# Designing a nanobody against the mouse AIM2 HIN-200 domain

The target is the HIN-200 domain of mouse AIM2: MVAEQEAIREDLQKDPLVVTVLKAINPFECETQEGRQEIFHATVATETDFFFVKVLNAQFKDKFIPKRTIKISNYLWHSNFMEVTSSSVVVDVESNHEVPNNVVKRARETPRISKLKIQPCGTIVNGLFKVQKITEEKDRVLYGIHDKTGTMEVLVLGNPSKTKCEEGDKIRLTFFEVSKNGVKIQLKSGPCSFFKVI

The starting nanobody is: QVQLVESGGGMVQPGGSLRLSCAASGFNFLMYQMSWVRRAPGKGPEWVSVISGISGYTSYADSVEGRFTISRDNAKNTLYLQMNSLKPEDTALYYCARDSRYSPGDGEYWGQGTQVTVSS

A model of the two together, with the target as the first chain:
């Protein structure tokens, strides 16, 4: 009956944050609390830290251009990511904020599987993972991923007949969630997760 | 400037309890995952427990699960570790850490630590 932790609280952050955009994917359609809409995912950074961002207004895409510095206010903070909504304010700023190479490198790193297994449930995960096994089921696909530190399953809910992934391929995940299934820790797709075979 | 200050350590007999605290300042506390990490004599750092920012989801090392409880009070910018049923192998210097994202115990900022000693 109960397979997951309870819903995660969010908190409105009114103080502005000045960030440089590192990456933004093309908008895609997903089901949100406000209904079906186009959203996108981005990565932004300050001089010392980085943030994964879910942007619930595709019209902001022209603000989220790599290397541009923007100021964001009235955003929601969740467990480990930022949510920019239609109520958020996003403006260009004139300053060129350089992001130190070590911050850029950390933002682009794929977390090691051993570290993922000790994260709290509900942690959002982005990364590029190697696939060693694919198990198709009636309403889901399980991808066995691996690295030097171990193996883990990625659960993608939905019809598997549209998946074109083979063993040895890489999969890029954004906004997948750490989830517990019995004694196993795995990554699980949600309604606004993005999945791409590389 | 990020500051983390641990307190609450001390000497206790096996089976006893202690509660550690960590006062945090200089950053938006609720936006950061926080960990307890310990260093036993002659050993490297060992991750103990982690708690997410707003949601309060937790994870524990196998060696402490069921005995230790991590918690936080975001209004007071304070992290806690309740340690029950203490064993001699829990003897260590305990650190509060602000984690890098996705790297429990690999935090960029650490406190000075508070000593816990469990002995007869």
């Amino acid at each position: 009956m109960v397979a997951e932790q309870e819903a995660i609280r969010e908190d409105l952050q009114k103080d502005p944050l000045v960030v440089t955009v590192l990456k933004a994917i093309n908008p895609f359609e997903c089901e949100t609390q406000e209904g079906r809409q186009e959203i996108f995912h981005a990565t932004v950074a300050t001089e010392t830290d980085f943030f994964f961002v879910k942007v619930l207004n595709a019209q902001f895409k022209d603000k989220f251009i790599p290397k541009r510095t923007i100021k964001i206010s009235n955003y929601l903070w969740h467990s480990n990511f930022m949510e920019v909504t239609s109520s958020s304010v996003v403006v260009d700023v004139e300053s060129n904020h350089e992001v130190p190479n070590n911050v850029v490198k950390r933002a682009r790193e794929t977390p090691r599987i051993s570290k993922l297994k000790i994260q709290p449930c509900g942690t959002i995960v982005n990364g590029l993972f190697k696939v060693q096994k694919i198990t198709e089921e009636k309403d889901r696909v399980l991808y066995g991923i691996h690295d030097k530190t171990g193996t883990m399953e990625v659960l993608v809910l939905g019809n598997p007949s549209k998946t074109k992934c083979e063993e040895g391929d890489k999969i890029r995940l954004t906004f997948f969630e750490v989830s517990k299934n019995g004694v196993k820790i795995q990554l699980k797709s949600g309604p606004c997760s993005f999945f791409k075979v590389i | 400037q990020v500051q983390l200050v641990e307190s609450g350590g001390g000497m206790v007999q096996p089976g006893g309890s202690l509660r550690l605290s960590c006062a945090a300042s200089g950053f938006n506390f609720l936006m950061y995952q926080m960990s307890w990490v310990r260093r036993a004599p002659g050993k490297g750092p060992e991750w103990v427990s982690v708690i997410s920012g707003i949601s309060g989801y937790t994870s524990y090392a196998d060696s402490v699960e069921g005995r230790f409880t991590i918690s936080r009070d975001n209004a007071k910018n304070t992290l806690y570790l309740q340690m029950n049923s203490l064993k001699p192998e829990d003897t260590a210097l305990y650190y509060c850490a602000r984690d890098s994202r996705y790297s429990p115990g690999d935090g960029e900022y650490w406190g000075q630590g508070t000593q816990v000693t469990v002995s007869s």

Numbering runs sequentially along each chain, without an antibody scheme. All structures and outcomes here are computed, not measured in the lab.

At the start, the binder's CDR1 loop lies against target Asp49, Phe51 and Trp77. CDR2 reaches both Trp77 and the target stretch from Ile118 to Gly122. CDR3 covers target Phe50, Phe52 and Pro111, with charged Asp49, Arg106 and Lys115 nearby. Each trial modifies the best design so far.

Trial 1. Problem: In CDR1, Leu30 only grazes target Gln13 and Trp77. What does L30F do? Solution: It gives a better predicted binder and is kept. Phe30 rests against both residues, probably because its larger ring spans a gap that leucine leaves open.

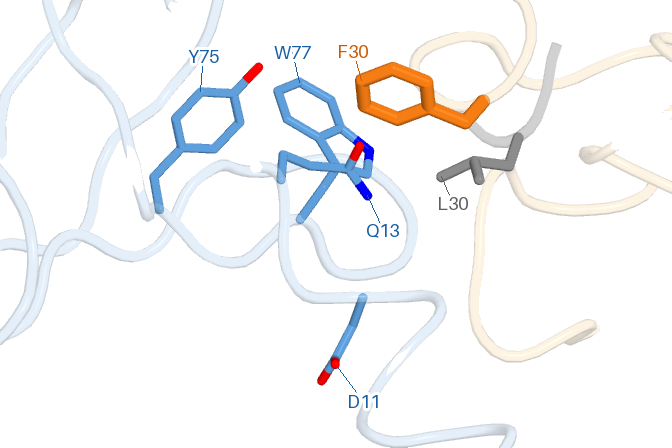
L30F is shown with the old side chain gray, the new one orange, and target residues including Gln13 and Trp77 blue. Each close-up shows one of several predicted models, with close polar atoms joined by dashes; some don't hold up in repeat predictions, and the text doesn't count them.

Trial 2. Problem: Binder Ile54 touches target Glu10, Asp11 and Trp77. In CDR3, Arg101 and Asp106 form salt bridges with target Asp49 and Lys115, while Tyr102 contacts target Phe52 and Pro111. How do I54F, R101P, Y102S and D106E fare? Solution: They rank worse and are dropped. Both salt bridges disappear, Phe54 misses target Trp77, and Pro101 and Ser102 lean on target Phe50. Any of these changes could contribute.

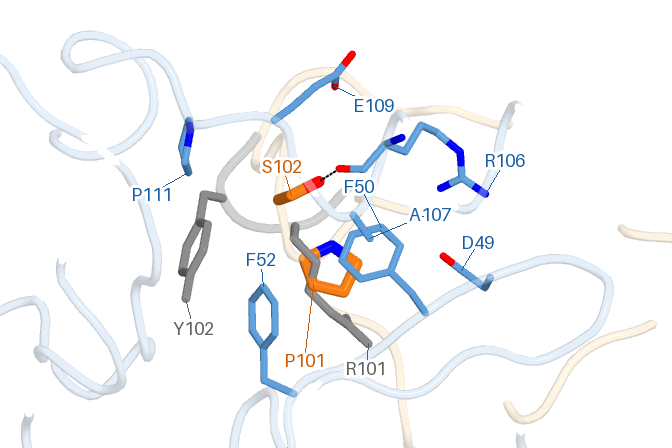
Y102S and R101P appear near target Asp49, Phe50 and Arg106, with the old binder overlaid on the new pose.

Trial 3. Problem: Binder Met31 touches target Leu17, Phe51 and Trp77, and Tyr57 lies on target Cys121 and Gly122. Arg101 pairs with target Asp49, and Ser103 brushes target Lys115. What follows from M31R, Y57R, R101L and S103L? Solution: The set comes out ahead in the prediction and is carried forward. The pose shifts, settling Leu101 among target Pro111, Lys115, Leu116 and Gln119, and Leu103 against target Arg106. Arg31 hydrogen-bonds to target Tyr75, and binder Asp99 gains a salt bridge to target Lys115. The leucines plausibly suit the hydrocarbon stems of lysine and arginine, though no replacement can be credited alone.

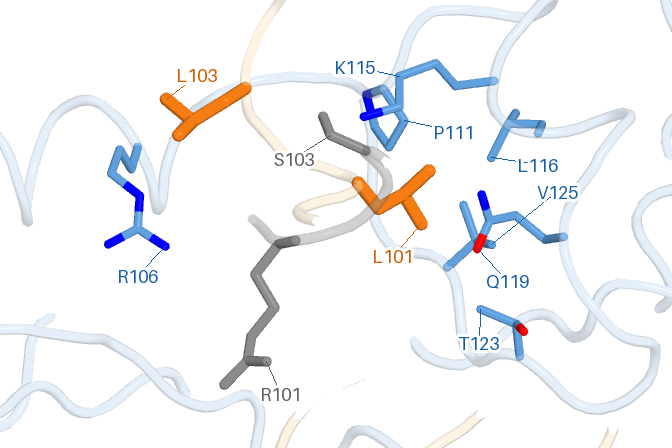
R101L and S103L are shown with target Arg106, Pro111, Lys115 and Leu116.

Trial 4. Problem: Binder Arg31 and Tyr32 hydrogen-bond to target Tyr75 and Asp49, and Leu103 meets target Arg106. What about R31N, Y32N and L103D? Solution: The design underperforms in silico and is set aside. Asn31 lacks the bond to target Tyr75, and Asn32 keeps its bond but loses the ring's packing. Asp103 touches target Arg106 without a salt bridge, so its charge may bring little in return.

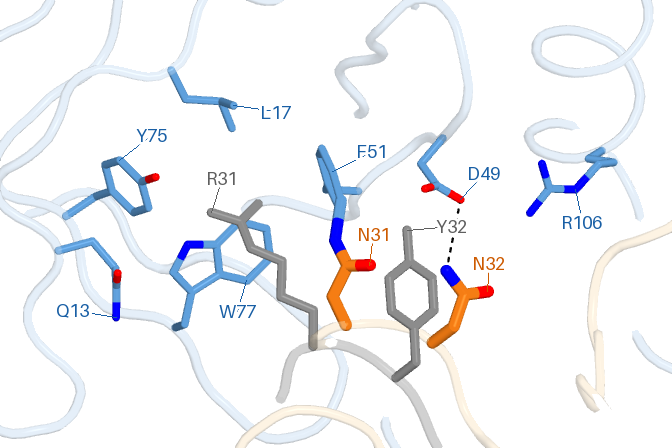
R31N and Y32N are shown beside target Asp49, Phe51, Tyr75 and Trp77.

Trial 5. Problem: Binder Tyr102 sits among target Phe50, Phe52, Glu109 and Pro111 and hydrogen-bonds to the target's Asn126 backbone. What happens when Y102F removes its hydroxyl? Solution: The replacement is predicted to be harmful, so tyrosine stays. Phe102 loses that bond and the contact with target Phe52, suggesting that the hydroxyl helps seat the ring.

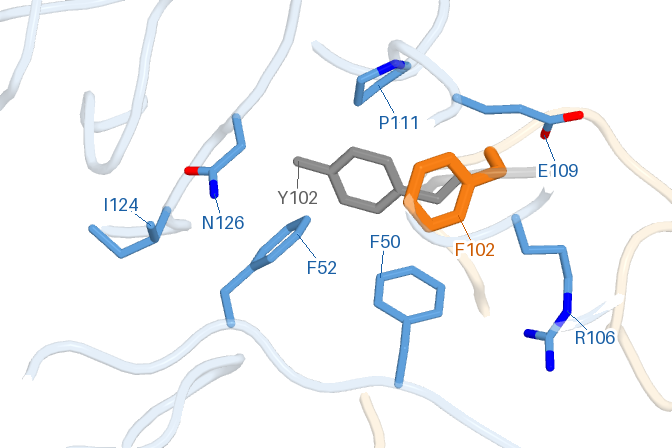
Y102F is shown among target Phe50, Phe52, Pro111 and Asn126.

Trial 6. Problem: Binder Arg31 and Tyr102 bond to target Tyr75 and Asn126, while Arg57 skims target Pro120. How do R31Q, R57V and Y102W compare? Solution: They rank far worse and are discarded. Val57 meets target Pro120 and Trp102 makes broad contact, but both bonds vanish and binder Leu101 leaves target Pro111 and Lys115. A disturbed CDR3 may be part of the cost.

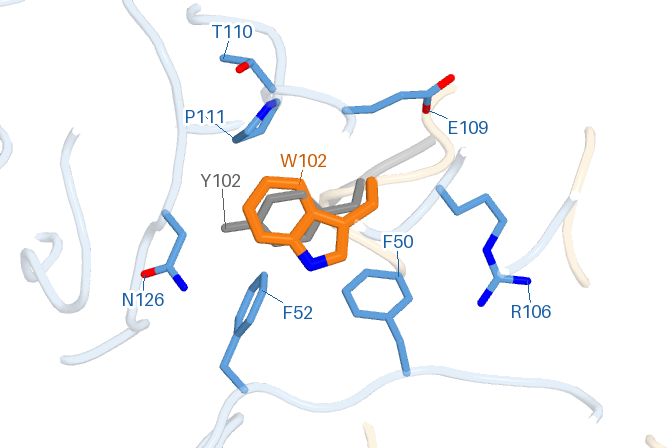
Y102W is shown with target Phe50, Phe52, Thr110 and Pro111.

Trial 7. Problem: Binder Arg31 and Ile54 both touch target Trp77, and Arg57 lies loosely by target Cys121 and Gly122. What do the aromatic replacements R31F, I54Y and R57W do? Solution: They make a much poorer predicted binder and are not kept. Phe31 reaches target Leu17 and Phe51, Tyr54 target His78, and Trp57 target Cys121. However, salt bridges to target Lys115 and Arg106 and a hydrogen bond to target Ile118 are lost, perhaps because the bulky rings displace the binder.

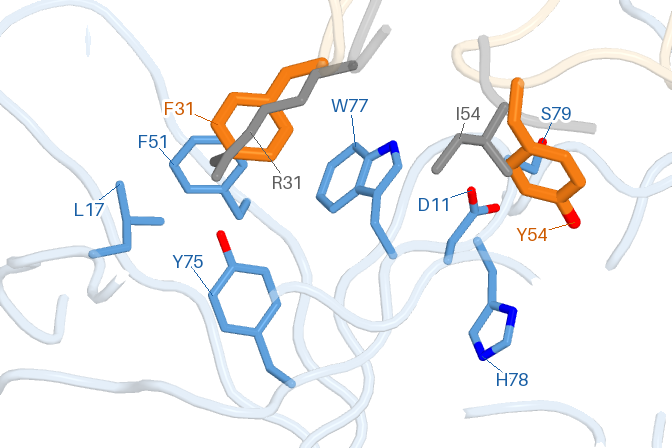
R31F and I54Y are shown near target Leu17, Phe51, Trp77 and His78.

Trial 8. Problem: Binder Ser52 hardly reaches target Ser79 and Pro120, while Arg31 and Tyr102 bond to target Tyr75 and Asn126. What comes of R31I, S52N and Y102W? Solution: The design ranks about the same and is not adopted. In a different pose, Ile31 touches target Trp77, Asn52 finds no stable partner, and Trp102 hydrogen-bonds to target Asn80 and Ile124. Whether tryptophan fits may depend on the accompanying replacements.

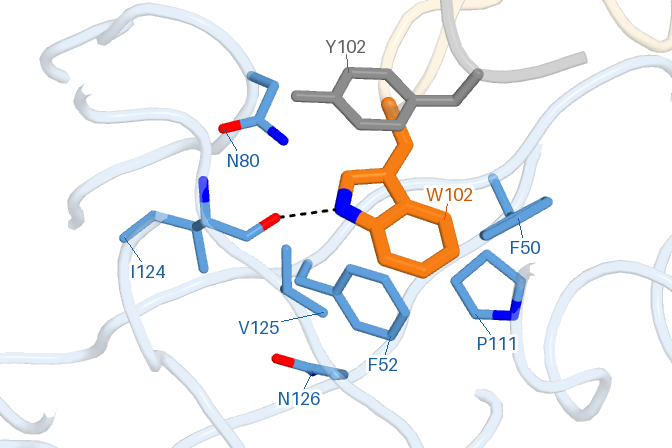
Y102W appears near target Phe52, Asn80 and Ile124, with the old binder overlaid on the new pose.

Trial 9. Problem: The ring of binder Tyr102 lies against target Phe50 and Phe52. How does the aliphatic Y102L fare? Solution: It comes out behind in the prediction and is dropped. Leu102 contacts target Arg106 and Glu109 but neither phenylalanine, so hydrophobicity alone seems insufficient here.

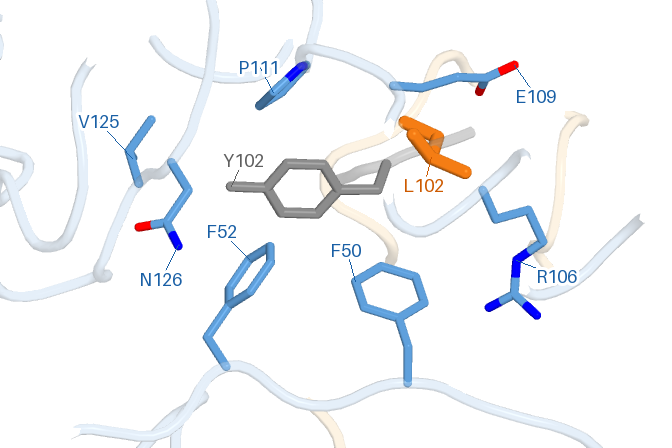
Y102L is shown with target Phe50, Phe52, Arg106 and Glu109.

Trial 10. Problem: Binder Arg31 and Ile54 contact target Trp77, and Leu101 nestles by target Pro111 and Leu116. What is the effect of R31M, I54F and L101P? Solution: They underperform in silico and are left behind. Met31 still touches target Trp77, but Phe54 does not. The pose shifts, Pro101 moves to target Asp49, Phe51 and Trp77, and CDR3 loses bonds to target Lys115. Rigid proline may reshape the loop, though its effect is not isolated.

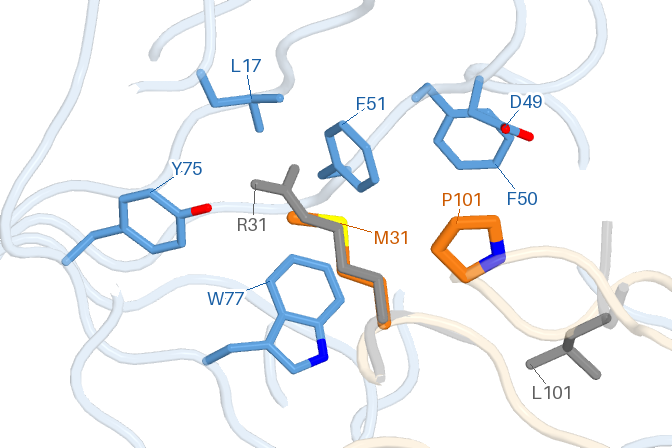
L101P and R31M appear near target Asp49, Phe51 and Trp77, with the old binder overlaid on the new pose.

Trial 11. Problem: Binder Tyr102 spans target Phe50, Phe52, Glu109 and Pro111. What if Y102S shrinks it? Solution: The replacement is predicted to be harmless, but tyrosine is retained. Ser102 touches only target Phe50. New contacts elsewhere may compensate, including a hydrogen bond from binder Arg57 to the target's Gly122 backbone.

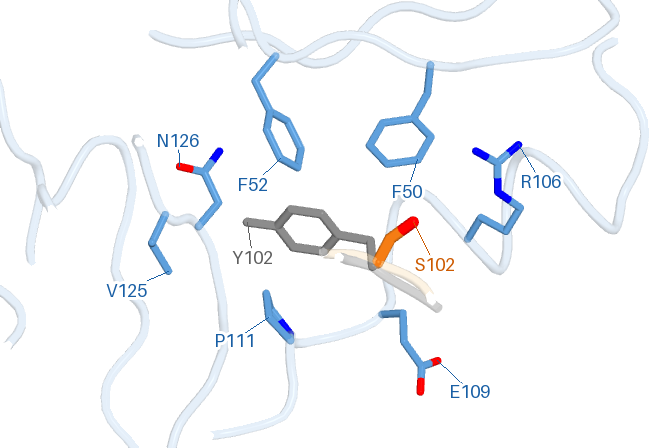
Y102S is shown among target Phe50, Phe52 and Pro111.

Trial 12. Problem: Binder Asn28 has no lasting target contact, while Ser52 and Thr58 in CDR2 just brush target Pro120. What do N28T, S52L and T58A bring? Solution: They outperform the best design so far in silico and are kept. Leu52 and binder Ser59 now press against target Pro120, while Thr28 and Ala58 gain no contacts. Covering the nonpolar proline ring is a plausible reason, although S52L is not tested alone.

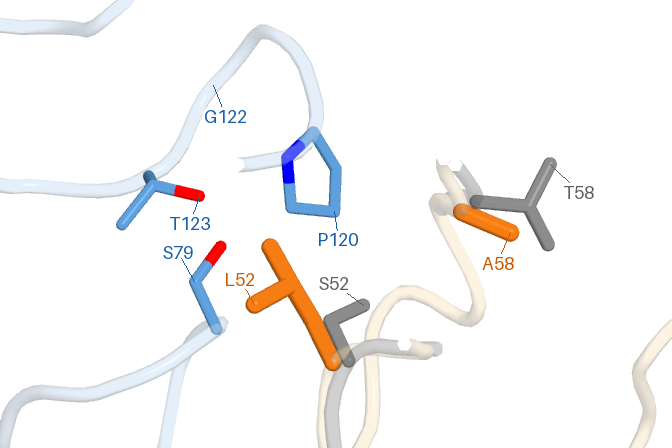
S52L and T58A are shown beside target Ser79 and Pro120.

Trial 13. Problem: Binder Tyr102 still contacts target Phe50, Phe52, Pro111 and Asn126. How does Y102S fare alongside the altered CDR2? Solution: It comes out roughly level in the prediction, and tyrosine stays. Ser102 touches target Phe50 and hydrogen-bonds to target Arg106, possibly offsetting the missing ring.

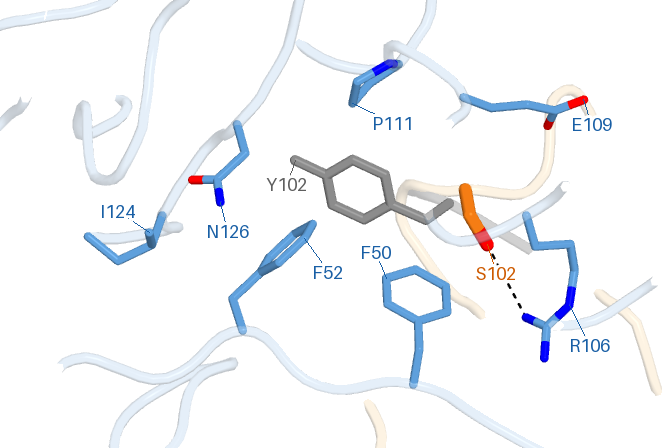
Y102S is shown with target Phe50, Arg106 and Asn126.

Trial 14. Problem: Binder Arg31 hydrogen-bonds to target Tyr75 and touches target Leu17, Phe51 and Trp77. What does R31M do alone? Solution: It ranks slightly better and is kept, restoring the starting residue. Met31 lies against target Tyr75 and Trp77. A flexible, uncharged chain may suit these rings, but the contacts do not clearly explain the small gain.

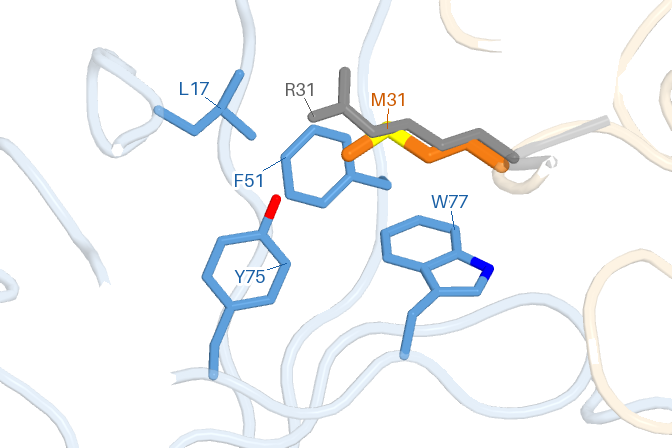
R31M is shown near target Leu17, Phe51, Tyr75 and Trp77.

The best design overall carries N28T, L30F, S52L, Y57R, T58A, R101L and S103L. It ranks far better than the start and has a confidently predicted interface.

Its sequence is: QVQLVESGGGMVQPGGSLRLSCAASGFTFFMYQMSWVRRAPGKGPEWVSVILGISGRASYADSVEGRFTISRDNAKNTLYLQMNSLKPEDTALYYCARDSLYLPGDGEYWGQGTQVTVSS

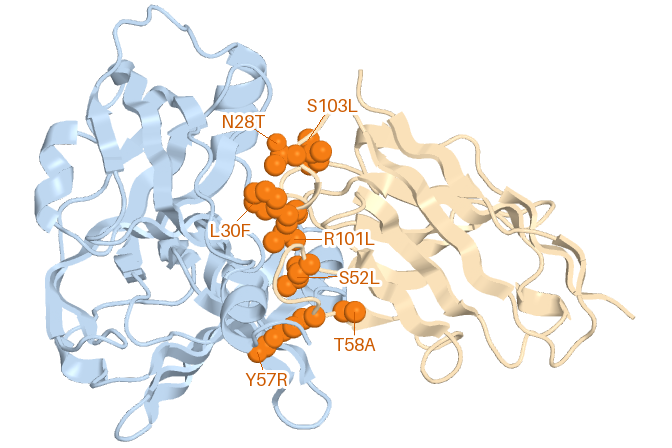
The final complex shows the target in pale blue, the binder in pale orange, and side chains that differ from the start as orange spheres.

The predictions favor nonpolar packing from all three binder loops. In CDR1, that means aromatic Phe30 against target Gln13 and Trp77, with a slight preference for methionine over arginine at position 31. In CDR2, Leu52 covers target Pro120. In CDR3, Leu101 sits by target Pro111 and Leu116, and Leu103 by target Arg106. Support for these leucines comes only from grouped replacements.

Polar contacts complete the modelled interface, with binder Tyr32, Ser59 and Asp99 engaging target Asp49, the Ile118 backbone and Lys115, respectively. At binder position 102, the predictions favor hydroxyl-bearing tyrosine or serine over phenylalanine or leucine. They disfavor the combinations that put proline at 101, larger aromatics at 54, or short polar residues at 31, 32 and 103 together.